Reading an antibody interface on lipoprotein signal peptidase, one mutation at a time

The target is lipoprotein signal peptidase from Paenibacillaceae, a bacterial membrane enzyme that trims signal peptides from lipoproteins. The sequence used here may be one domain of it.

Target: MMFFLTALTVLAIDQATKIAVRLHMKVGNSVPVWDEVLQFTRYENSGIARGMLQGYGRLSVPIAVFVTVMILYYRKKGLLNSSAQQIGAALLVGGALGNAIDRLLYNQVTDFIAFTFMDGILNVADYAIQFGILLIIAGMLREEWRSRKQARSKEH

The binder is an antibody Fv, with a heavy chain (HC) and a light chain (LC). Residues are numbered sequentially along each chain, not by an antibody scheme.

Starting design, HC then LC: VH: QVQLVQSGSELKKPGASVKVSCKASGYTYDPPFENWVRQAPGQGLEWMGWIYDDTDEPTYAQGFTGRFVFSLDTSVSTAYLQISSLKAEDTAVYYCARIYVRSSFGGSGLGYMEVWGQGTTVTVSS VL: DIQMTQSPSTLSASVGDRVTITCRASQSVTYFLAWYQQKPGKAPKLLIYKLSRLESGVPSRFSGSGSGTEFTLTISSLQPDDFATYYCQQHMRLPYTFGQGTKLEIK

The two are predicted to dock like this:
Amino acid sequence: MMFFLTALTVLAIDQATKIAVRLHMKVGNSVPVWDEVLQFTRYENSGIARGMLQGYGRLSVPIAVFVTVMILYYRKKGLLNSSAQQIGAALLVGGALGNAIDRLLYNQVTDFIAFTFMDGILNVADYAIQFGILLIIAGMLREEWRSRKQARSKEH
Amino acid sequence: QVQLVQSGSELKKPGASVKVSCKASGYTYDPPFENWVRQAPGQGLEWMGWIYDDTDEPTYAQGFTGRFVFSLDTSVSTAYLQISSLKAEDTAVYYCARIYVRSSFGGSGLGYMEVWGQGTTVTVSS
Amino acid sequence: DIQMTQSPSTLSASVGDRVTITCRASQSVTYFLAWYQQKPGKAPKLLIYKLSRLESGVPSRFSGSGSGTEFTLTISSLQPDDFATYYCQQHMRLPYTFGQGTKLEIK
Repeated sequence: MMFFLTALTVLAIDQATKIAVRLHMKVGNSVPVWDEVLQFTRYENSGIARGMLQGYGRLSVPIAVFVTVMILYYRKKGLLNSSAQQIGAALLVGGALGNAIDRLLYNQVTDFIAFTFMDGILNVADYAIQFGILLIIAGMLREEWRSRKQARSKEH
Repeated sequence: QVQLVQSGSELKKPGASVKVSCKASGYTYDPPFENWVRQAPGQGLEWMGWIYDDTDEPTYAQGFTGRFVFSLDTSVSTAYLQISSLKAEDTAVYYCARIYVRSSFGGSGLGYMEVWGQGTTVTVSS
Repeated sequence: DIQMTQSPSTLSASVGDRVTITCRASQSVTYFLAWYQQKPGKAPKLLIYKLSRLESGVPSRFSGSGSGTEFTLTISSLQPDDFATYYCQQHMRLPYTFGQGTKLEIK
């Protein structure tokens, strides 16, 4: 319920923003959004990661499916025990599927989010994947910390 | 590290054609855009347009929408500029240029040119 | 198209001088401004992009500033290697456009 709602929301936002960029922006044009911080610059990424395997972007689709299946398996087994892990997993799945849809349909991914302090241009799916991974890791570390604290309490 | 190596200088007569090559050596993970820039003798730089993928249409600046054709052969990491029906005013140095791929995540920057070919001088004289 | 106009067209200076080259855009390009250095017979070399970000390997004596329609390239202490022609370029809108160039000469 919350997992699937979050994943679908991320996917919907990701696809809607990419469609808007493709409809309203030429590749190579930049639009300032927040002076000195953020602009939209349309870029189409035809590689799997940072241009690796140019022209073979569709190969990332089976990878995204595999990651999605593994997340659903761990969720079904009860291995995503915290809200952070659940939300993180949903972000990861939503982002991975968002980029996979682009690669399936166009053999490329639309990027448009460009921060002035960074060289890279990203999209909603890319940030969902990054934050999703961070939340999963944070939830795992919090779970480990609780387990160690609980074990110490039992010793006394 | 990426290097762009262009084909050698050409001397042509009006009405002929020329095809300038620009080969990327060293691997780039995302050839973000192959820009073409013209510099007439004693003049400044002029952006001609770009091509980034052999499945997408090239983009041409307005003065370059006729006799100038950009193409890309990704199998040999080589971009081409073909100029047909050469005129004396086509006498210039032609550069290919692109950005470095730096980030391990997402796309590259766009619009500025970090890596330049050495230039190909095309001289058109009767 | 966005027209880029540089001033001065030619600048004479001595080693150690502080040098400023200006670039004016016909409409706002916000922060999408780059600077290039070109020596005779050589390809241009990127110095600065996104208004003020120094390209890797470019000496810190180079700096860029400005906003909107007016921009400056500053060389804080001119070195013998800095005598060249400098171009600004907007990278906000297609077609990307260059300034006409500023030649920096030995006084």

The site combines strand residues, such as target Gly28, Asn29, Ser30, Tyr43 and Glu44, with loop residues, such as target Lys26, Arg50, Gln108 and Asp119. It therefore offers exposed backbone, an aromatic ring and charges of both signs. In the starting design, HC Trp50 covers target Val27 and Gly28, HC Leu110 sits against target Tyr43, and HC Arg102 and LC Arg53 both pair with target Asp119. LC Tyr96 bonds to the backbone of target Gly28.

Structures and outcomes here are all computed, not measured. Each round mutates the parent sequence, meaning the best design so far. Try to answer each question before reading on.

Round 1. Up, down, or flat: binding after LC Phe32Leu?
Prediction: Up. The mutation joins the parent sequence. Phe32, in CDR-L1, touches target Ser30 and Gln39; Leu32 keeps only Gln39. Elsewhere, HC Ser108 gains contact with target Tyr43 and a backbone pairing with target Ile121, while HC Tyr29 loses target Gly51 and Met52. A smaller greasy side chain seems to be enough here.

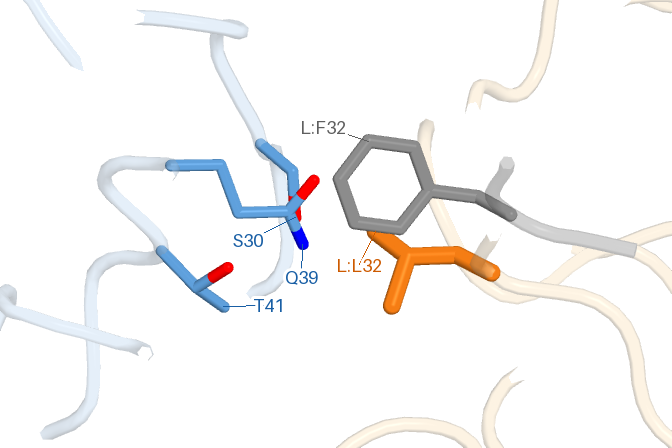
Close-up of LC Phe32Leu, old side chain gray, new one orange, and target Ser30, Gln39 and Thr41 in blue. Each close-up shows one of several predicted models, with close polar atoms joined by dashes; the text follows the consensus of the predictions, so the two can differ.

Round 2. Should LC Leu94Glu go into the affinity-maturation round?
Prediction: No; it seems to undermine binding. The parent sequence stays. Leu94, in CDR-L3, rests on target Asn29 and bonds to it through its own backbone. Glu94 gives up both contacts for a salt bridge with target Lys26, and the whole pose shifts. The new charge pair probably doesn't repay what is lost.

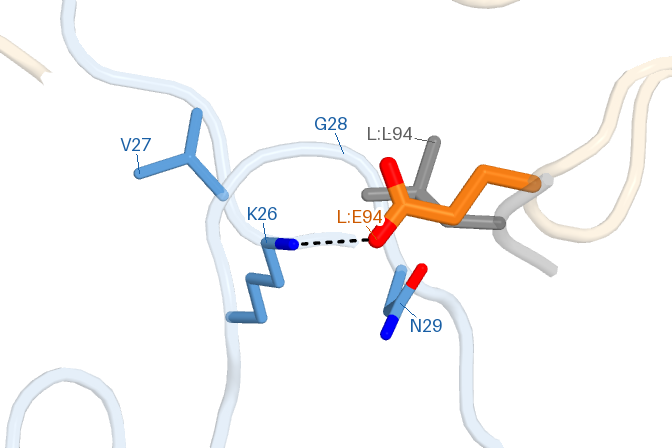
Close-up of LC Leu94Glu with target Lys26, Val27, Gly28 and Asn29.

Round 3. Does LC Leu94Phe improve binding to the target?
Prediction: No, it makes binding worse. The parent sequence is unchanged. Phe94 keeps both of leucine's contacts with target Asn29 and adds target Gly28, so the local contacts look no poorer. Further away, LC Lys50 loses a bond to the backbone of target Phe115. Perhaps the bulky ring suits this spot badly, but the contacts don't settle it.

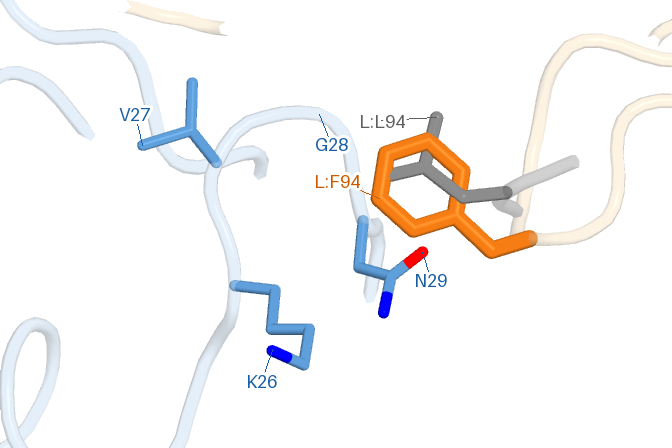
Close-up of LC Leu94Phe with target Lys26, Val27, Gly28 and Asn29.

Round 4. Up, down, or flat: binding after LC Arg93Asn + Leu94Gln?
Prediction: Up. Both mutations enter the parent sequence. Arg93 has only glancing contact with target Asn29 and Ser30, whereas Asn93 sits firmly against Asn29. Gln94 keeps the backbone bond to target Asn29, and its side chain adds bonds to Asn29 and to the backbone of target Val27. Uncharged polar side chains plausibly suit this exposed backbone, though the pair can't be credited separately.

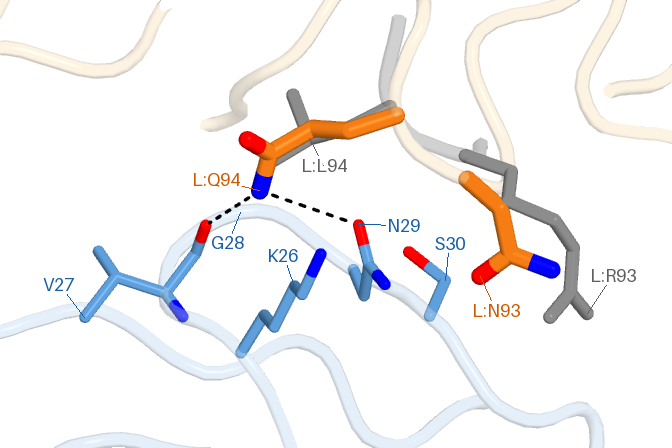
Close-up of LC Arg93Asn + Leu94Gln with target Lys26, Val27, Gly28, Asn29 and Ser30.

Round 5. Should HC Tyr52Arg go into the affinity-maturation round?
Prediction: No; it seems to undermine binding. The parent sequence stays. Tyr52, in CDR-H2, leans on target Glu44, bonds to its backbone and also bonds to target Gln108. Arg52 keeps only the bond to the Glu44 backbone and forms no salt bridge with that acid. Losing the aromatic contact and the Gln108 bond is the likely cost.

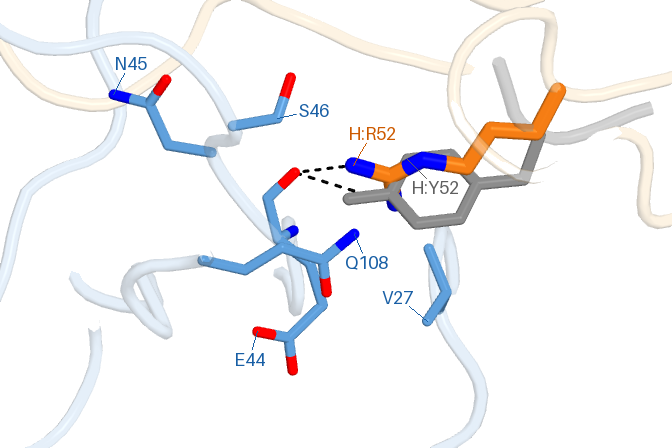
Close-up of HC Tyr52Arg with target Val27, Glu44, Asn45, Ser46 and Gln108.

Round 6. Does HC Pro31Asn + Phe33Tyr improve binding to the target?
Prediction: Yes. The parent sequence takes on both. These CDR-H1 residues differ in what they reach: position 31 has only light contact before and after, moving from target Tyr43 to Ser46, Ile48 and Gln54. Phe33 covers target Val27; Tyr33 still does, and adds target Tyr43 and a bond to the backbone of Glu44. HC Tyr52 loses its Gln108 bond in exchange. A ring with a polar end probably helps, but Pro31Asn may contribute too.

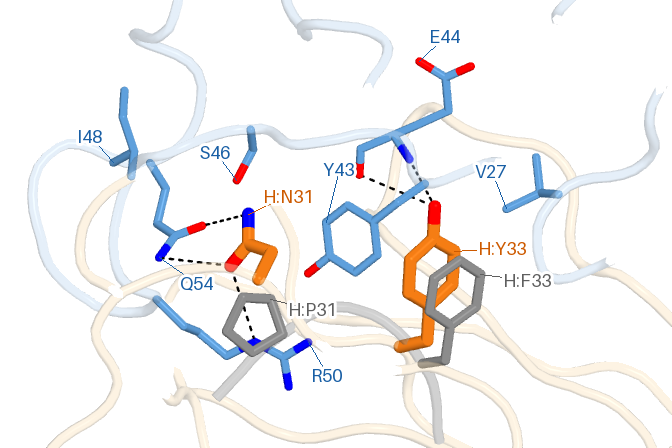
Close-up of HC Pro31Asn + Phe33Tyr with target Val27, Tyr43, Glu44, Ser46, Ile48, Arg50 and Gln54.

Round 7. Up, down, or flat: binding after HC Leu110Tyr?
Prediction: Down. The parent sequence keeps Leu110. This CDR-H3 leucine sits on target Gly28 and Tyr43. Tyr110 holds both, reaches target Val27 and bonds to the backbone of Glu44, while HC Tyr52 regains target Gln108. On contacts alone this looks like a gain, so they don't explain the result.

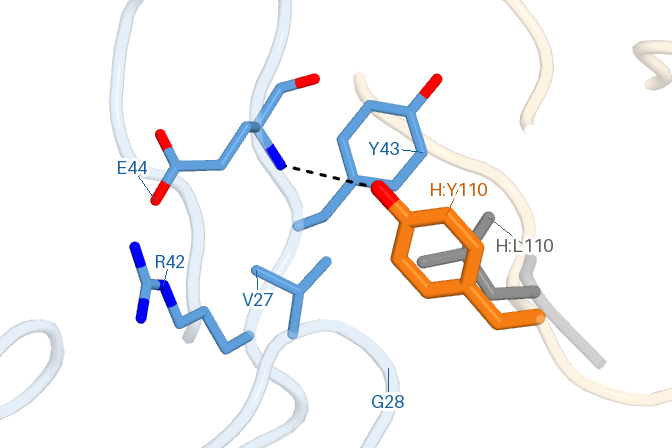
Close-up of HC Leu110Tyr with target Val27, Gly28, Arg42, Tyr43 and Glu44.

Round 8. Should HC Tyr29Phe go into the affinity-maturation round?
Prediction: Optional; binding seems unaffected. The parent sequence stays. Tyr29, in CDR-H1, only grazes target Ile48, Ala49 and Arg50, and Phe29 only grazes target Gly51. With so little contact either way, removing the hydroxyl probably has little to disturb.

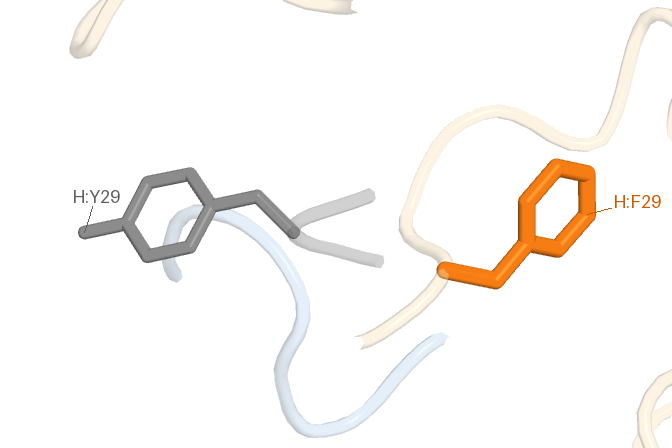
Close-up of HC Tyr29Phe, with the old binder laid onto the new pose and no target residue close enough to draw.

Round 9. Does HC Arg102Gln improve binding to the target?
Prediction: No, it's roughly neutral. The parent sequence stays. Arg102, in CDR-H3, pairs with target Asp119 in the starting design, but in the current parent it has no steady target contact. Gln102 has none either. A charge that isn't engaged is likely to be cheap to remove.

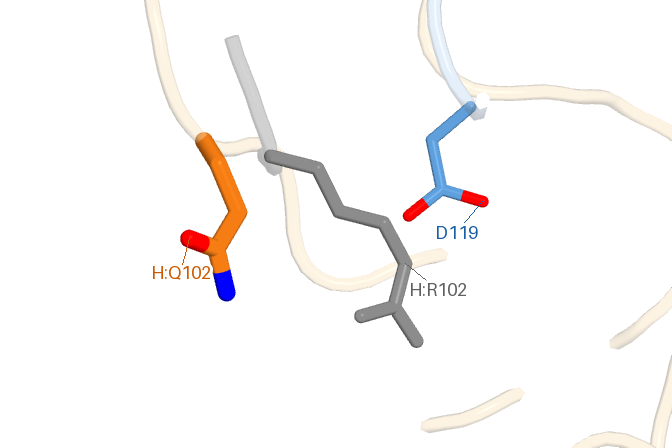
Close-up of HC Arg102Gln with target Asp119.

Round 10. Up, down, or flat: binding after HC Asp30Glu?
Prediction: Flat. The parent sequence stays. Asp30, in CDR-H1, lightly brushes target residues Ser46 to Arg50; Glu30 brushes only Arg50. Elsewhere, HC Tyr52 regains contact with target Glu44, while LC Lys50 loses its salt bridge with target Asp119. The mutation keeps the negative charge, which may be why little changes.

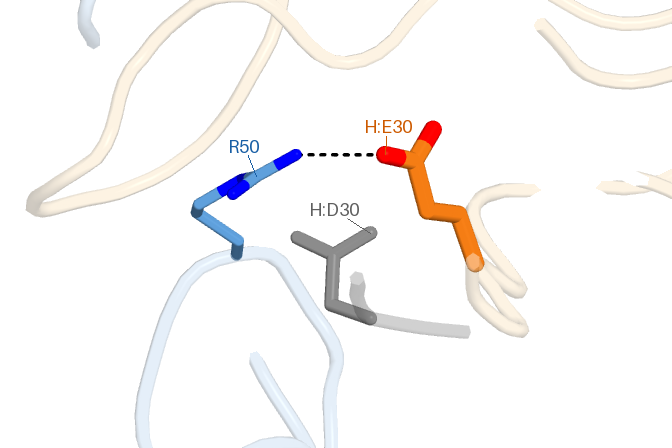
Close-up of HC Asp30Glu, with the old binder laid onto the new pose, and target Arg50.

Round 11. Should HC Thr28Gly go into the affinity-maturation round?
Prediction: Optional; binding seems unaffected. The parent sequence stays. Thr28 lies at the rim of the interface, lightly touching target Ala49 and Arg50, and Gly28 still touches Arg50. A small side chain with so little contact probably contributes little.

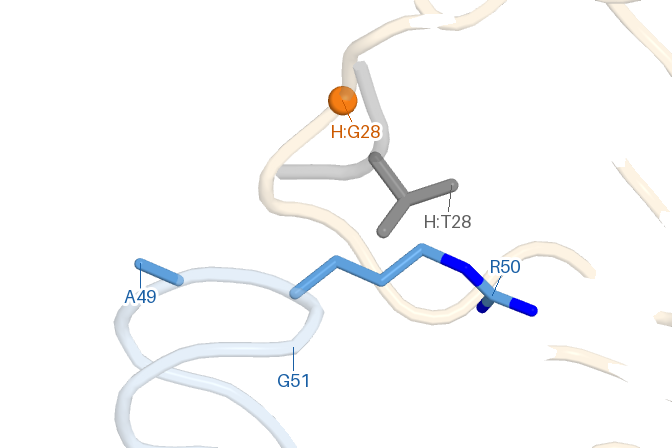
Close-up of HC Thr28Gly with target Ala49, Arg50 and Gly51.

Round 12. Does LC Met92Phe improve binding to the target?
Prediction: No, it's roughly neutral. The parent sequence stays. Met92, in CDR-L3, pairs backbone to backbone with target Ser30 and rests on it. Phe92 does the same and also reaches target Pro32. Either greasy side chain seems acceptable, and the extra contact brings no predicted gain.

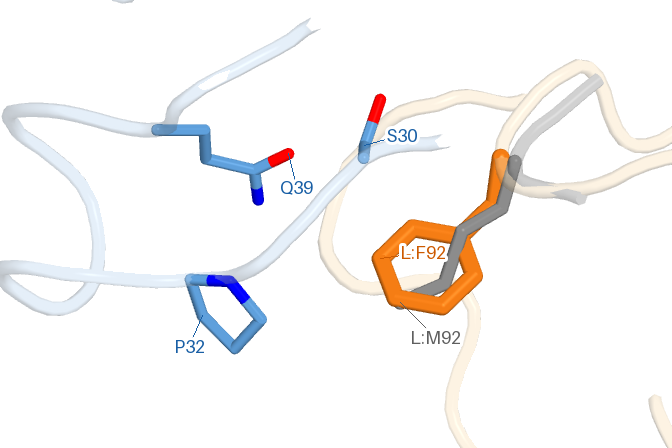
Close-up of LC Met92Phe with target Ser30, Pro32 and Gln39.

Round 13. Up, down, or flat: binding after HC Arg98Glu + Gly107Thr?
Prediction: Flat. The parent sequence stays. Arg98 sits near target Arg50, like charge facing like; Glu98 turns that into a salt bridge. Thr107 gains target Tyr43 and keeps the backbone pairing with Ile121, but loses the backbone bond to target Asp111. HC Gly106 also loses its bond to target Asn45. Gains and losses may cancel, but the pair can't be separated.

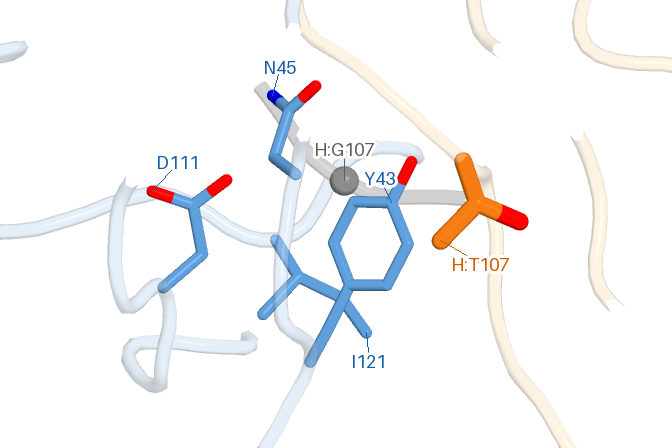
Close-up of the HC Gly107Thr part of this pair, with target Tyr43, Asn45, Asp111 and Ile121.

Round 14. Should HC Asp30Thr go into the affinity-maturation round?
Prediction: Yes; it seems to boost binding. Thr30 enters the parent sequence. Asp30 brushes target residues Ser46 to Arg50, and Thr30 brushes only Gln54, so the contacts don't explain the gain. Unlike Asp30Glu, this mutation removes the negative charge, which may matter.

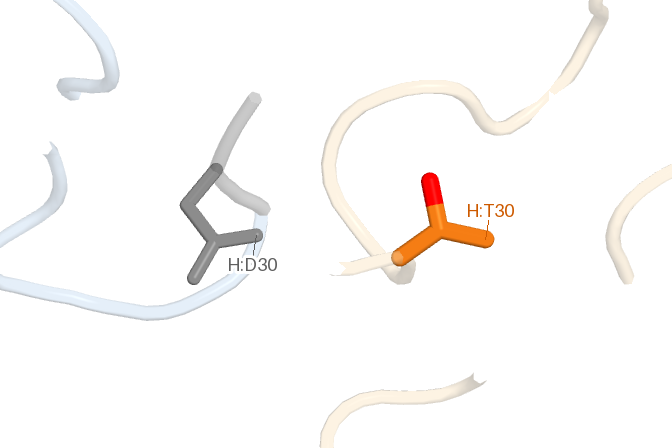
Close-up of HC Asp30Thr, with the old binder laid onto the new pose and no target residue close enough to draw.

Round 15. Does HC Gly107Met improve binding to the target?
Prediction: No, it makes binding worse. The parent sequence keeps Gly107. Met107 gains target Tyr43 and a backbone pairing with Gly120, and keeps the one with Ile121, but loses the backbone bond to target Asp111. The pose shifts, and HC Gly106 lets go of target Asn45. A long side chain is probably hard to accommodate here.

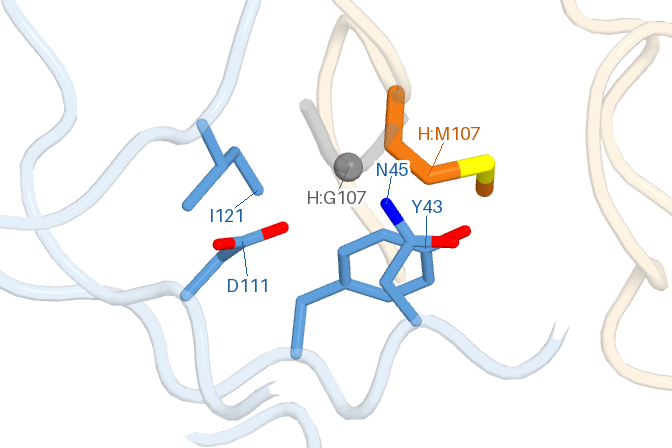
Close-up of HC Gly107Met with target Tyr43, Asn45, Asp111 and Ile121.

Round 16. Up, down, or flat: binding after HC Ser108Leu?
Prediction: Down. The parent sequence keeps Ser108. This serine lightly touches target Tyr43 and Ile121; Leu108 does too, and also meets Asp119. A greasy side chain beside a charged acid may be a poor match.

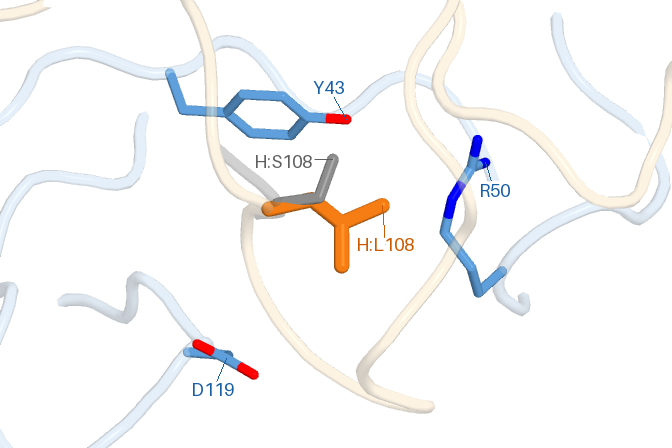
Close-up of HC Ser108Leu with target Tyr43, Arg50 and Asp119.

Round 17. Should HC Gly106Ala go into the affinity-maturation round?
Prediction: No; it seems to undermine binding. The parent sequence stays. Gly106 bonds through its backbone to target Asn45. Ala106 loses that bond and only skims target Leu122 and Gln130, although the backbone of HC Ser104 picks up Asn45. HC Tyr33 also loses the Glu44 backbone. Even one added methyl seems unwelcome here.

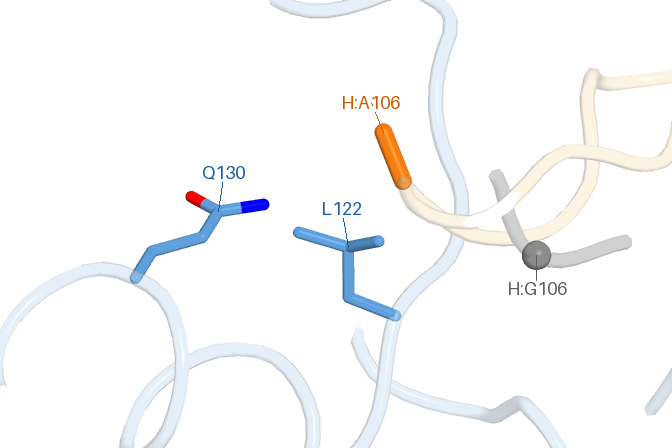
Close-up of HC Gly106Ala, with the old binder laid onto the new pose, and target Leu122 and Gln130.

The overall best is the parent sequence formed in round 14. It carries HC Asp30Thr, Pro31Asn and Phe33Tyr with LC Phe32Leu, Arg93Asn and Leu94Gln, and is predicted to bind far better than the starting design.

Final design, HC then LC: VH: QVQLVQSGSELKKPGASVKVSCKASGYTYTNPYENWVRQAPGQGLEWMGWIYDDTDEPTYAQGFTGRFVFSLDTSVSTAYLQISSLKAEDTAVYYCARIYVRSSFGGSGLGYMEVWGQGTTVTVSS VL: DIQMTQSPSTLSASVGDRVTITCRASQSVTYLLAWYQQKPGKAPKLLIYKLSRLESGVPSRFSGSGSGTEFTLTISSLQPDDFATYYCQQHMNQPYTFGQGTKLEIK

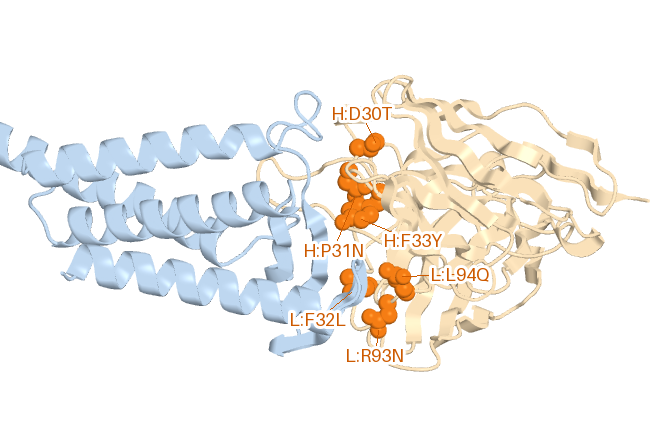
The whole final complex, target pale blue and binder pale orange, with side chains that differ from the start as orange spheres.

What does this target want from a binder? Along target Val27 to Ser30, the predictions favor a light chain with small or medium uncharged polar side chains at 93 and 94, though these were only tested together. At 94, avoid glutamate and phenylalanine. Leucine is favored over phenylalanine at LC 32, while LC 92 accepts methionine or phenylalanine.

Around target Tyr43, Glu44 and Gln108, the predictions favor tyrosine at HC 52 over arginine, and tyrosine at HC 33, with the caveat that it arrived alongside Asn31. Keep leucine at HC 110, where tyrosine is predicted to do worse despite more contacts. In the CDR-H3 loop, keep glycine at 106 and serine at 108. Glycine is also the safe choice at 107: methionine is predicted to hurt, and threonine was neutral only alongside Arg98Glu.

Near target Asp119, LC Lys50 and Arg53 supply the positive charge in the final model, and HC Arg102 looks replaceable. At the rim, HC 28 and 29 tolerate change, while HC 30 favors threonine over either acid. The broader lesson is that adding contacts isn't enough: several mutations here gain them and are still predicted to bind no better, or worse.